# Fitting a nanobody to ribonuclease VapC

The target, the bacterial ribonuclease VapC, offers a largely helical surface where aromatic rings and small alanines lie among charged side chains. The chemical problem is to cover the oily parts while leaving each charge either a partner or access to water.

Target sequence: MLVDTNIVSYFFRKDTRAAFYEPHVKGKTLFISFITVAELYKWPLERNWSDENKQRLIQYMRSYAVLPFDDQLAWKWAELTVAAKKAGNELSWADSWIAATALRHNLPLVTHNGKHFGKVPGVTLISENRENV

Starting nanobody: EVQLVESGGGLVQAGESLRLSCAASGSSISTYIPGWYRQPPGKQREGVAAINEDGNVEYAESVKGRFAISKANAKNTVYLQMNSLRPEDTAVYYCKVFNNFDSYWGQGTQVTVSS

Co-folded model of the target and the binder:
């Protein structure tokens, strides 16, 4: 399964919303996009974390398999972005790369923002946000 | 290692209340996220309520305002107060606790709400 940045954050912070996603992800191989890695690394810098807290996050992120950038991902992103603009359903920069990663690797996407991704053809969504049904 | 035992389930009429209890043993649950889940007949297990270390709570929309989760760390116990019960609340109710490393389920307790 591909998980987005918010889902990783919920588990790391022990947010109560993690309880609604944990049954979906327990015992599965969990992937994150390269953009999720970048977003998570930005968090300690914005918050001026101690070295110990940065290392806790880095160690926790080792629970996820990173899907790196490649040319096939770039093509998928371009196709998705052009189609979304033509349909009036443009995604944010980070969400567009996450959606492209899910399509590139044919992975279900676990997200709390399923409404944003729900208009992307071919993405299988798992979301516990009521607005996503 | 944590073992969980649910109790308080049963048969009730619509509009009535039940209180579920989940007694934990083996280790303290104070550093876990406790939650209640349910499996309606013929459906997948779904999240109902959760409470974290700070006392923050989250509910499924279908139960918000009718159900209340609480915990007593001194008793190593999690509770679910279920008010204004409806037939669609009929399910096996499960207690679970988890953190980043471990998760533990209870055996489940049946709640049946007749009209």
């Amino acid at each position: 399964m591909l998980v987005d940045t918010n889902i990783v954050s919920y588990f790391f912070r022990k947010d109560t919303r993690a309880a609604f996603y944990e049954p979906h992800v327990k015992g599965k191989t969990l992937f994150i996009s390269f953009i999720t890695v970048a977003e998570l690394y930005k968090w300690p810098l914005e918050r001026n974390w101690s070295d110990e807290n940065k290392q806790r996050l880095i160690q926790y992120m080792r629970s996820y398999a990173v899907l790196p950038f490649d040319d096939q991902l770039a093509w998928k992103w371009a196709e998705l972005t052009v189609a979304a603009k033509k349909a009036g359903n443009e995604l944010s920069w980070a969400d567009s790369w996450i959606a492209a990663t899910a399509l590139r690797h044919n992975l279900p996407l676990v997200t709390h923002n399923g409404k944003h991704f729900g208009k992307v053809p071919g993405v299988t969504l798992i979301s516990e946000n009521r607005e996503n049904v | 290692e944590v073992q969980l035992v649910e109790s308080g389930g049963g048969l009730v009429q619509a509009g009535e209340s039940l209180r579920l209890s989940c007694a934990a043993s083996g280790s303290s649950i104070s550093t876990y996220i406790p939650g209640w889940y349910r499996q309606p007949p013929g459906k997948q297990r779904e999240g109902v309520a959760a409470i974290n270390e700070d006392g923050n709570v989250e509910y499924a929309e279908s139960v918000k305002g009718r159900f209340a989760i609480s915990k007593a760390n001194a008793k190593n116990t999690v509770y679910l107060q279920m008010n204004s019960l409806r037939p669609e609340d009929t399910a096996v109710y499960y207690c679970k606790v988890f953190n980043n490393f471990d998760s533990y389920w209870g055996q489940g307790t049946q709640v049946t709400v007749s009209s």

Residues are numbered sequentially along each chain, rather than by an antibody scheme. Structures and outcomes alike are computed, with each effect found by comparing predicted interfaces, and nothing is measured.

At the start, the binder's CDR1 meets target K14, its CDR2 lies along T16, R17 and F20, and its CDR3 reaches F11, A18, A19, E22 and Y60. The framework adds contacts with target A19, P23 and R130. Each variant is built on the best design so far, called the current lead, and compared with it.

## CDR1 and CDR3

Binder I33, in CDR1, rests against target K14. What happens when I33V trims away one carbon?

Prediction: The variant ranks about the same, and the starting design stays the lead. Valine still touches K14, so the extra carbon appears to add little here.

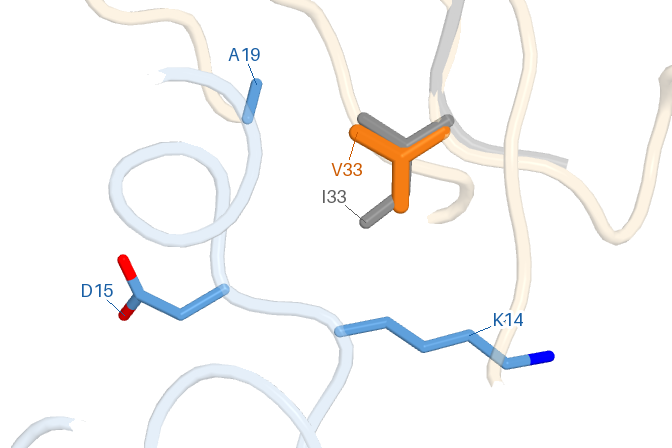
I33V is shown near target K14, D15 and A19, with the old side chain gray, the new one orange and target residues blue. These views use one predicted model apiece and draw its polar contacts as dashes; the text counts only contacts that most of the models share.

Binder F101, in CDR3, only grazes target K26. How does F101S, which swaps the ring for a small polar group, compare?

Prediction: It ranks better and becomes the current lead. Serine makes no lasting contact with the target. Elsewhere, binder E53 gains a salt bridge to target K14, while binder T31 loses its backbone hydrogen bond to that lysine. Removing a poorly buried ring may help, though the contacts do not establish why.

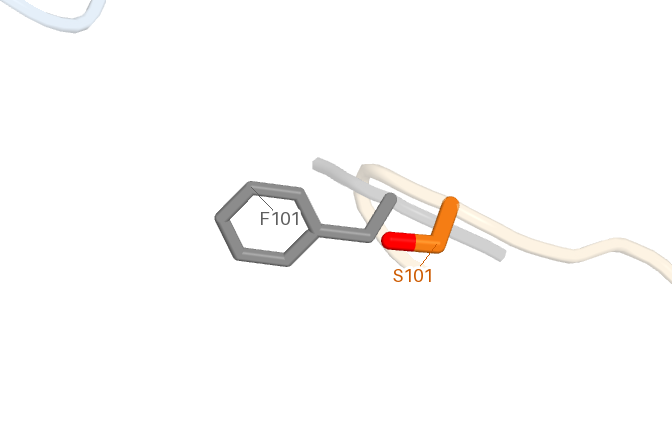
F101S is shown with no target residue close enough to be drawn.

Binder F98, also in CDR3, sits against target F11, A18, A19 and E22. What does adding a hydroxyl through F98Y do?

Prediction: The design ranks far worse, and the substitution is dropped. The complex cannot be modelled reliably, so no new contacts can be read. Plausibly, this mostly nonpolar patch offers the hydroxyl nothing to replace the water it gives up.

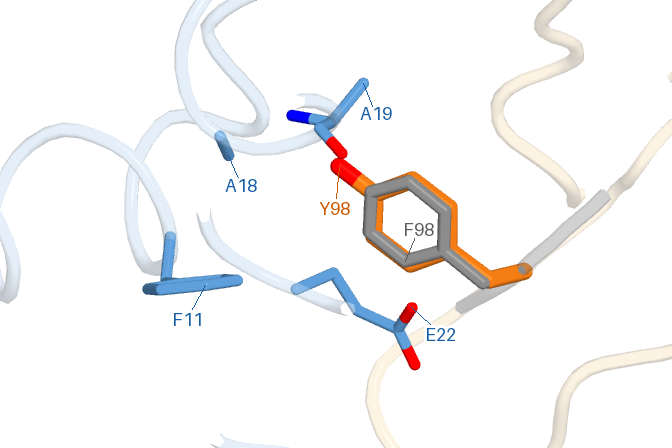
F98Y is shown with target F11, A18, A19 and E22.

Binder N100 of CDR3 brushes target F11 and Y60. What comes of lengthening its amide side chain with N100Q?

Prediction: The ranking hardly moves, so the lead is unchanged. Glutamine hydrogen-bonds to the backbone of target F12 and lies against K14 and Y60, and binder T31 regains its bond to K14. Added contacts do not automatically make a better design.

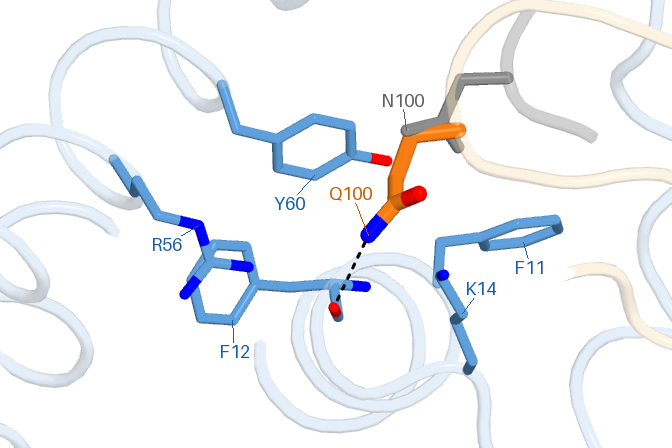
N100Q is shown among target F11, F12, K14, R56 and Y60.

Binder F98 covers the target patch around F11 and A19, while S103, further along CDR3, lightly touches target E22 and K26. How do F98P and S103D fare together?

Prediction: The pair ranks far worse and is set aside. No dependable binding arrangement emerges. Proline removes the aromatic ring and constrains the backbone, and aspartate brings a negative charge near target E22. Either could be responsible.

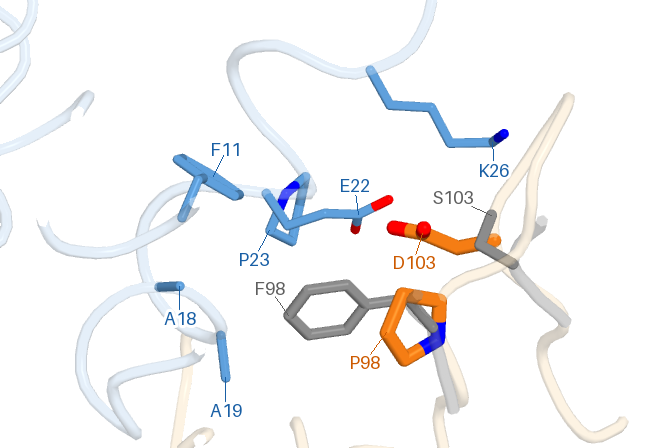
F98P and S103D are laid onto the earlier design's pose, beside target F11, A18, A19, E22, P23 and K26.

Binder T31, in CDR1, now just skims target K14, as binder S103 does E22 and K26. What follows from combining T31I with S103N?

Prediction: This variant ranks far worse, leaving the lead in place. Its position on the target is uncertain. Both substitutions replace a small hydroxyl-bearing residue with a larger one, so crowding is possible, but their effects cannot be separated.

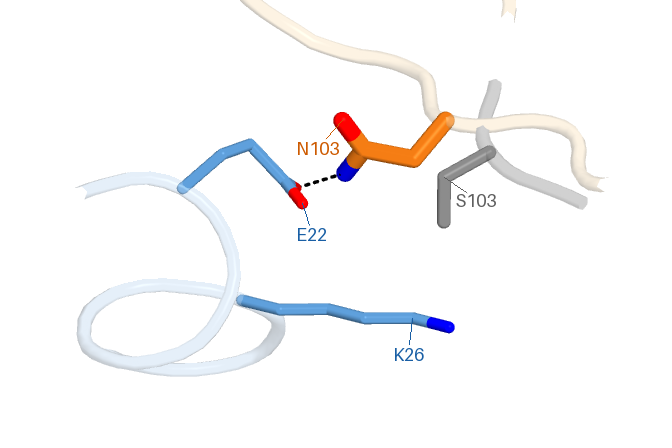
S103N is shown beside target E22 and K26.

## CDR2 beside target F20

Binder Y59 makes only glancing contact with target F20. Where does the smaller side chain of Y59T leave the design?

Prediction: It ranks worse, and tyrosine stays. Threonine still grazes F20 and binder A60 now leans on that ring, but the salt bridge from binder E53 to target K14 disappears. Tyrosine may support the shape of CDR2 more than it grips the target.

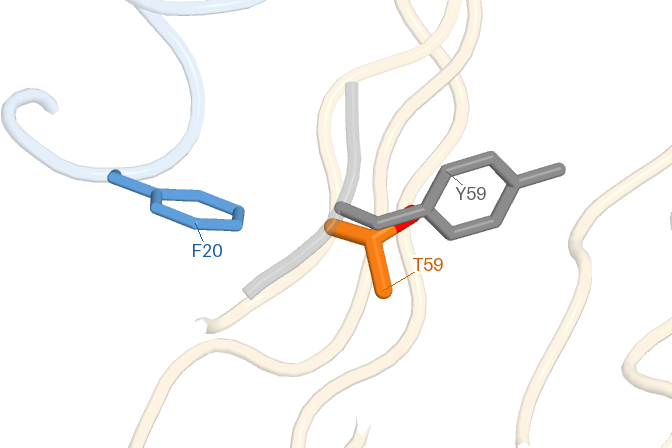
Y59T is shown next to target F20.

## The loops around target F11, K14 and A19

Binder F98 lies across target F11, A18, A19 and E22. What if F98N puts a small amide there?

Prediction: The result ranks far worse and is discarded. The nanobody has no trustworthy placement. As with tyrosine, a polar group seems ill suited to this patch, and asparagine also covers much less of it.

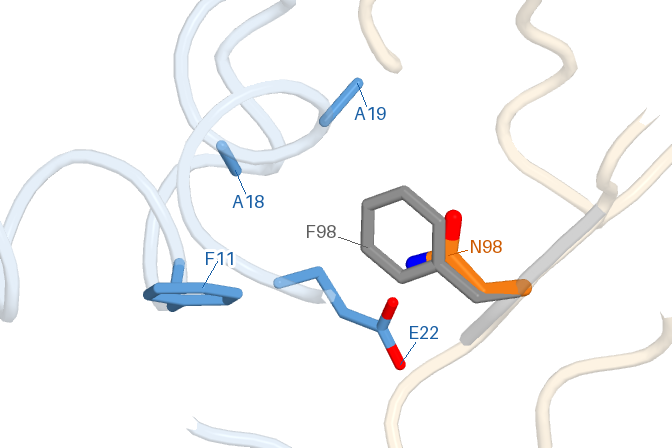
F98N is laid onto the earlier design's pose, with target F11, A18, A19 and E22.

Binder P34, in CDR1, has no persistent contact with the target. Does P34A make a difference?

Prediction: The variant ranks better and takes over as the current lead. Alanine also stays clear of the target, and the salt bridge between binder E53 and target K14 is lost. The contacts do not explain the gain. Alanine may let the binder's backbone settle more comfortably than proline does.

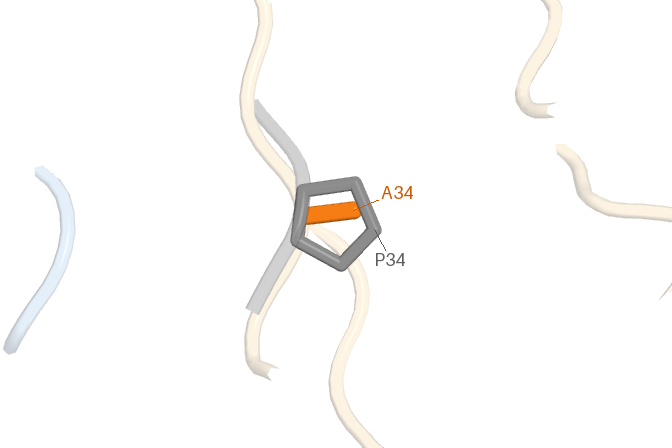
P34A is shown with no target residue within drawing range.

In this lead, binder I33 touches target K14 and binder N100 rests against target Y60. What do I33V and N100Q do when made together?

Prediction: Together they rank better, and both are carried forward. Valine keeps the K14 contact, while glutamine bonds to the backbone of target F12 and touches K14 and Y60. Binder T31 and E53 both regain their links to target K14, and binder K96 nestles against target E22.

Each substitution was neutral alone, before P34A was present. The gain could reflect their combination or the changed background, so neither earns sole credit.

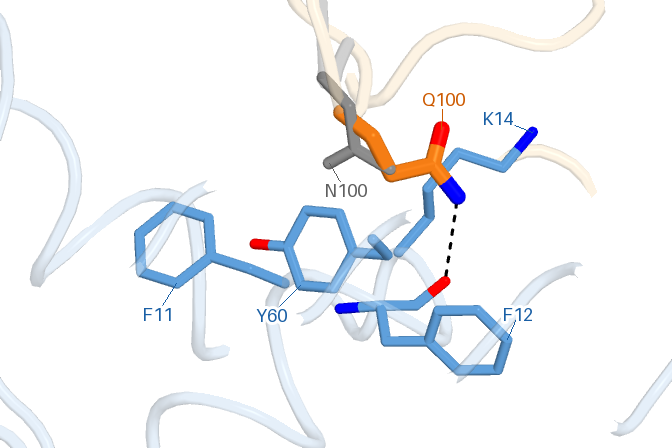
N100Q is shown with target F11, F12, K14 and Y60.

Binder N99, in CDR3, sits at the fringe of target K14. How does the large ring of N99W compare?

Prediction: It ranks worse and is not kept. Tryptophan does lie against K14, but binder Q100 loses both its contact with that lysine and its bond to the target F12 backbone. Binder S103 also loses a hydrogen bond to target K26. The ring appears to gain its contact by disturbing the rest of the loop.

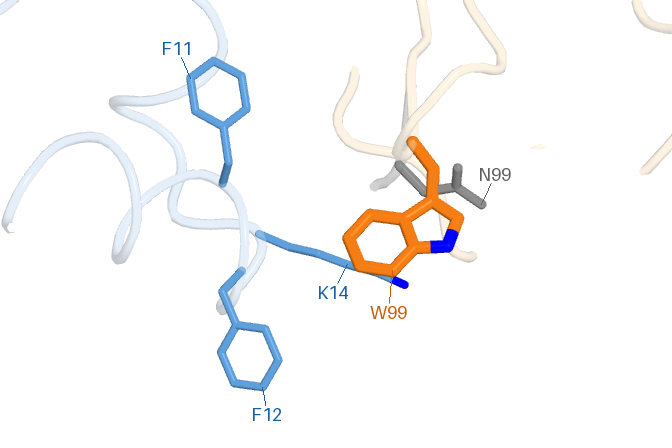
N99W is shown near target F11, F12 and K14.

Binder F98 still meets target F11, A18, A19 and E22. What is the effect of enlarging its ring with F98W?

Prediction: The design ranks worse, so phenylalanine remains. Tryptophan keeps target F11 and A18 and reaches K14, but gives up A19 and E22. A largely nonpolar ring seems able to occupy this patch, though the bigger one fits it less well.

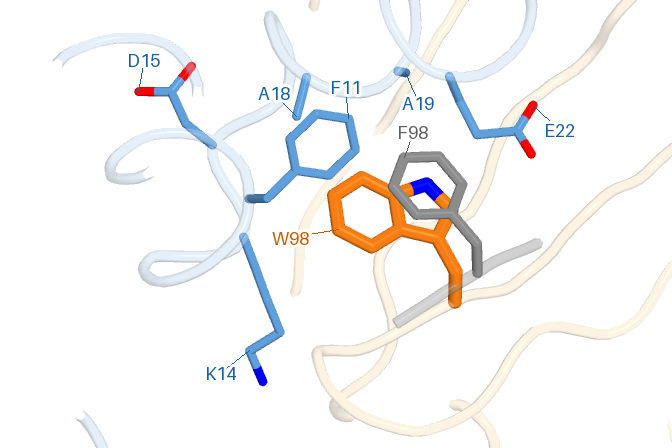
F98W is shown among target F11, K14, D15, A18, A19 and E22.

Binder F98 has those same target partners, but the lead has since acquired P34A, I33V and N100Q. How does F98Y fare in this setting?

Prediction: Once again it ranks far worse and is rejected. No reliable complex is predicted. Since the bulkier tryptophan does find a place, the hydroxyl's polarity or position is a likelier cause than size alone.

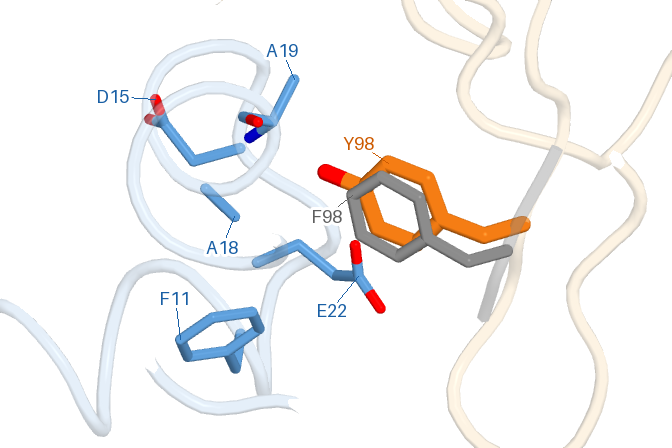
F98Y is shown with target F11, D15, A18, A19 and E22.

## CDR3 along target E22, K26 and K14

Binder K96, at the base of CDR3, lies against target E22 and forms a salt bridge with it. What happens when K96G removes the side chain?

Prediction: The variant ranks better and is the new lead. Glycine has no stable target contact, but binder S103 now hydrogen-bonds to target E22, and framework W105 settles against target K26. Removing lysine may give these neighbours room to approach. An exposed salt bridge can be worth little, because both charges are already well served by water.

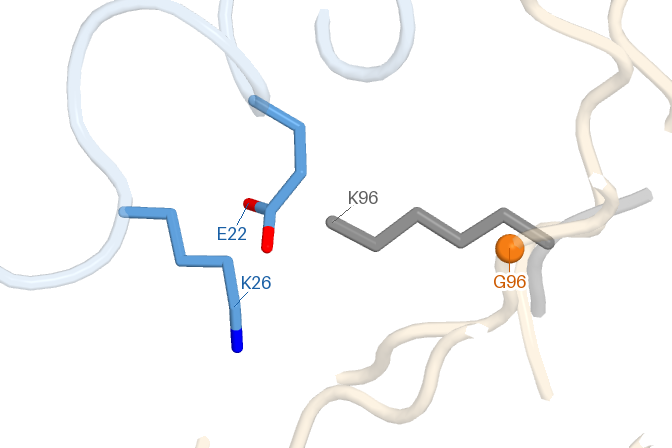
K96G is shown beside target E22 and K26.

Binder N99 remains in faint contact with target K14. What does N99F, with a smaller ring than tryptophan's, do?

Prediction: It ranks worse, and the lead stands. Phenylalanine touches K14 and binder W105 gains contact with target E22, but binder Q100 again loses its F12 backbone bond and its K14 contact. Both aromatic substitutions thus seem to displace the neighbouring glutamine.

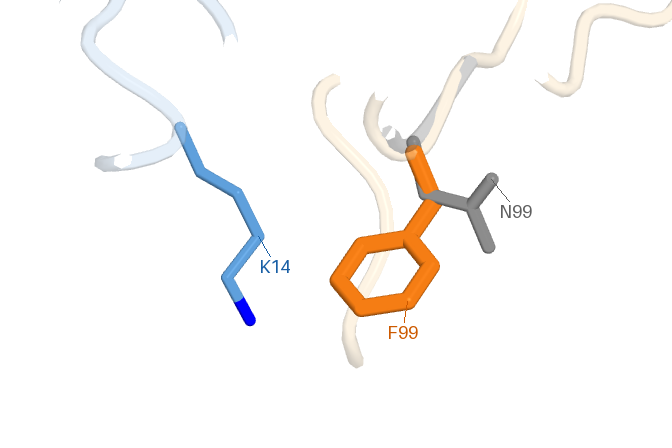
N99F is shown next to target K14.

## The whole interface

The best design carries I33V, P34A, K96G, N100Q and F101S. It ranks far better than the start, and its interface is predicted with confidence.

Final nanobody: EVQLVESGGGLVQAGESLRLSCAASGSSISTYVAGWYRQPPGKQREGVAAINEDGNVEYAESVKGRFAISKANAKNTVYLQMNSLRPEDTAVYYCGVFNQSDSYWGQGTQVTVSS

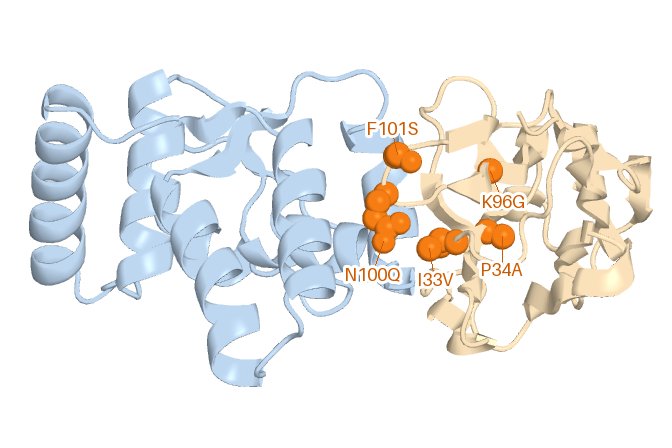
The final complex has the target in pale blue and the binder in pale orange, with side chains that differ from the start as orange spheres.

The predictions most clearly favor phenylalanine at binder position 98, covering target F11, A18, A19 and E22. Target K14 is surrounded by binder T31, V33, N52, E53 and Q100, which supply hydrogen bonds, nonpolar contact and an opposite charge. Glutamine at 100, favored together with valine at 33, also reaches the target F12 backbone and Y60. Binder Y37 against target A19 and P23, E58 against F20, and E61 against R130 are present in both the starting and final models, though untested by substitution.

Around these contacts, the predictions favor small residues in the binder: alanine at 34, glycine at 96 and serine at 101. Serine at 103 bonds to target E22 and K26, with binder W105 alongside, although S103 was never changed alone. The substitutions to avoid are polar groups or a larger ring at 98, aromatic side chains at 99, and threonine in place of Y59.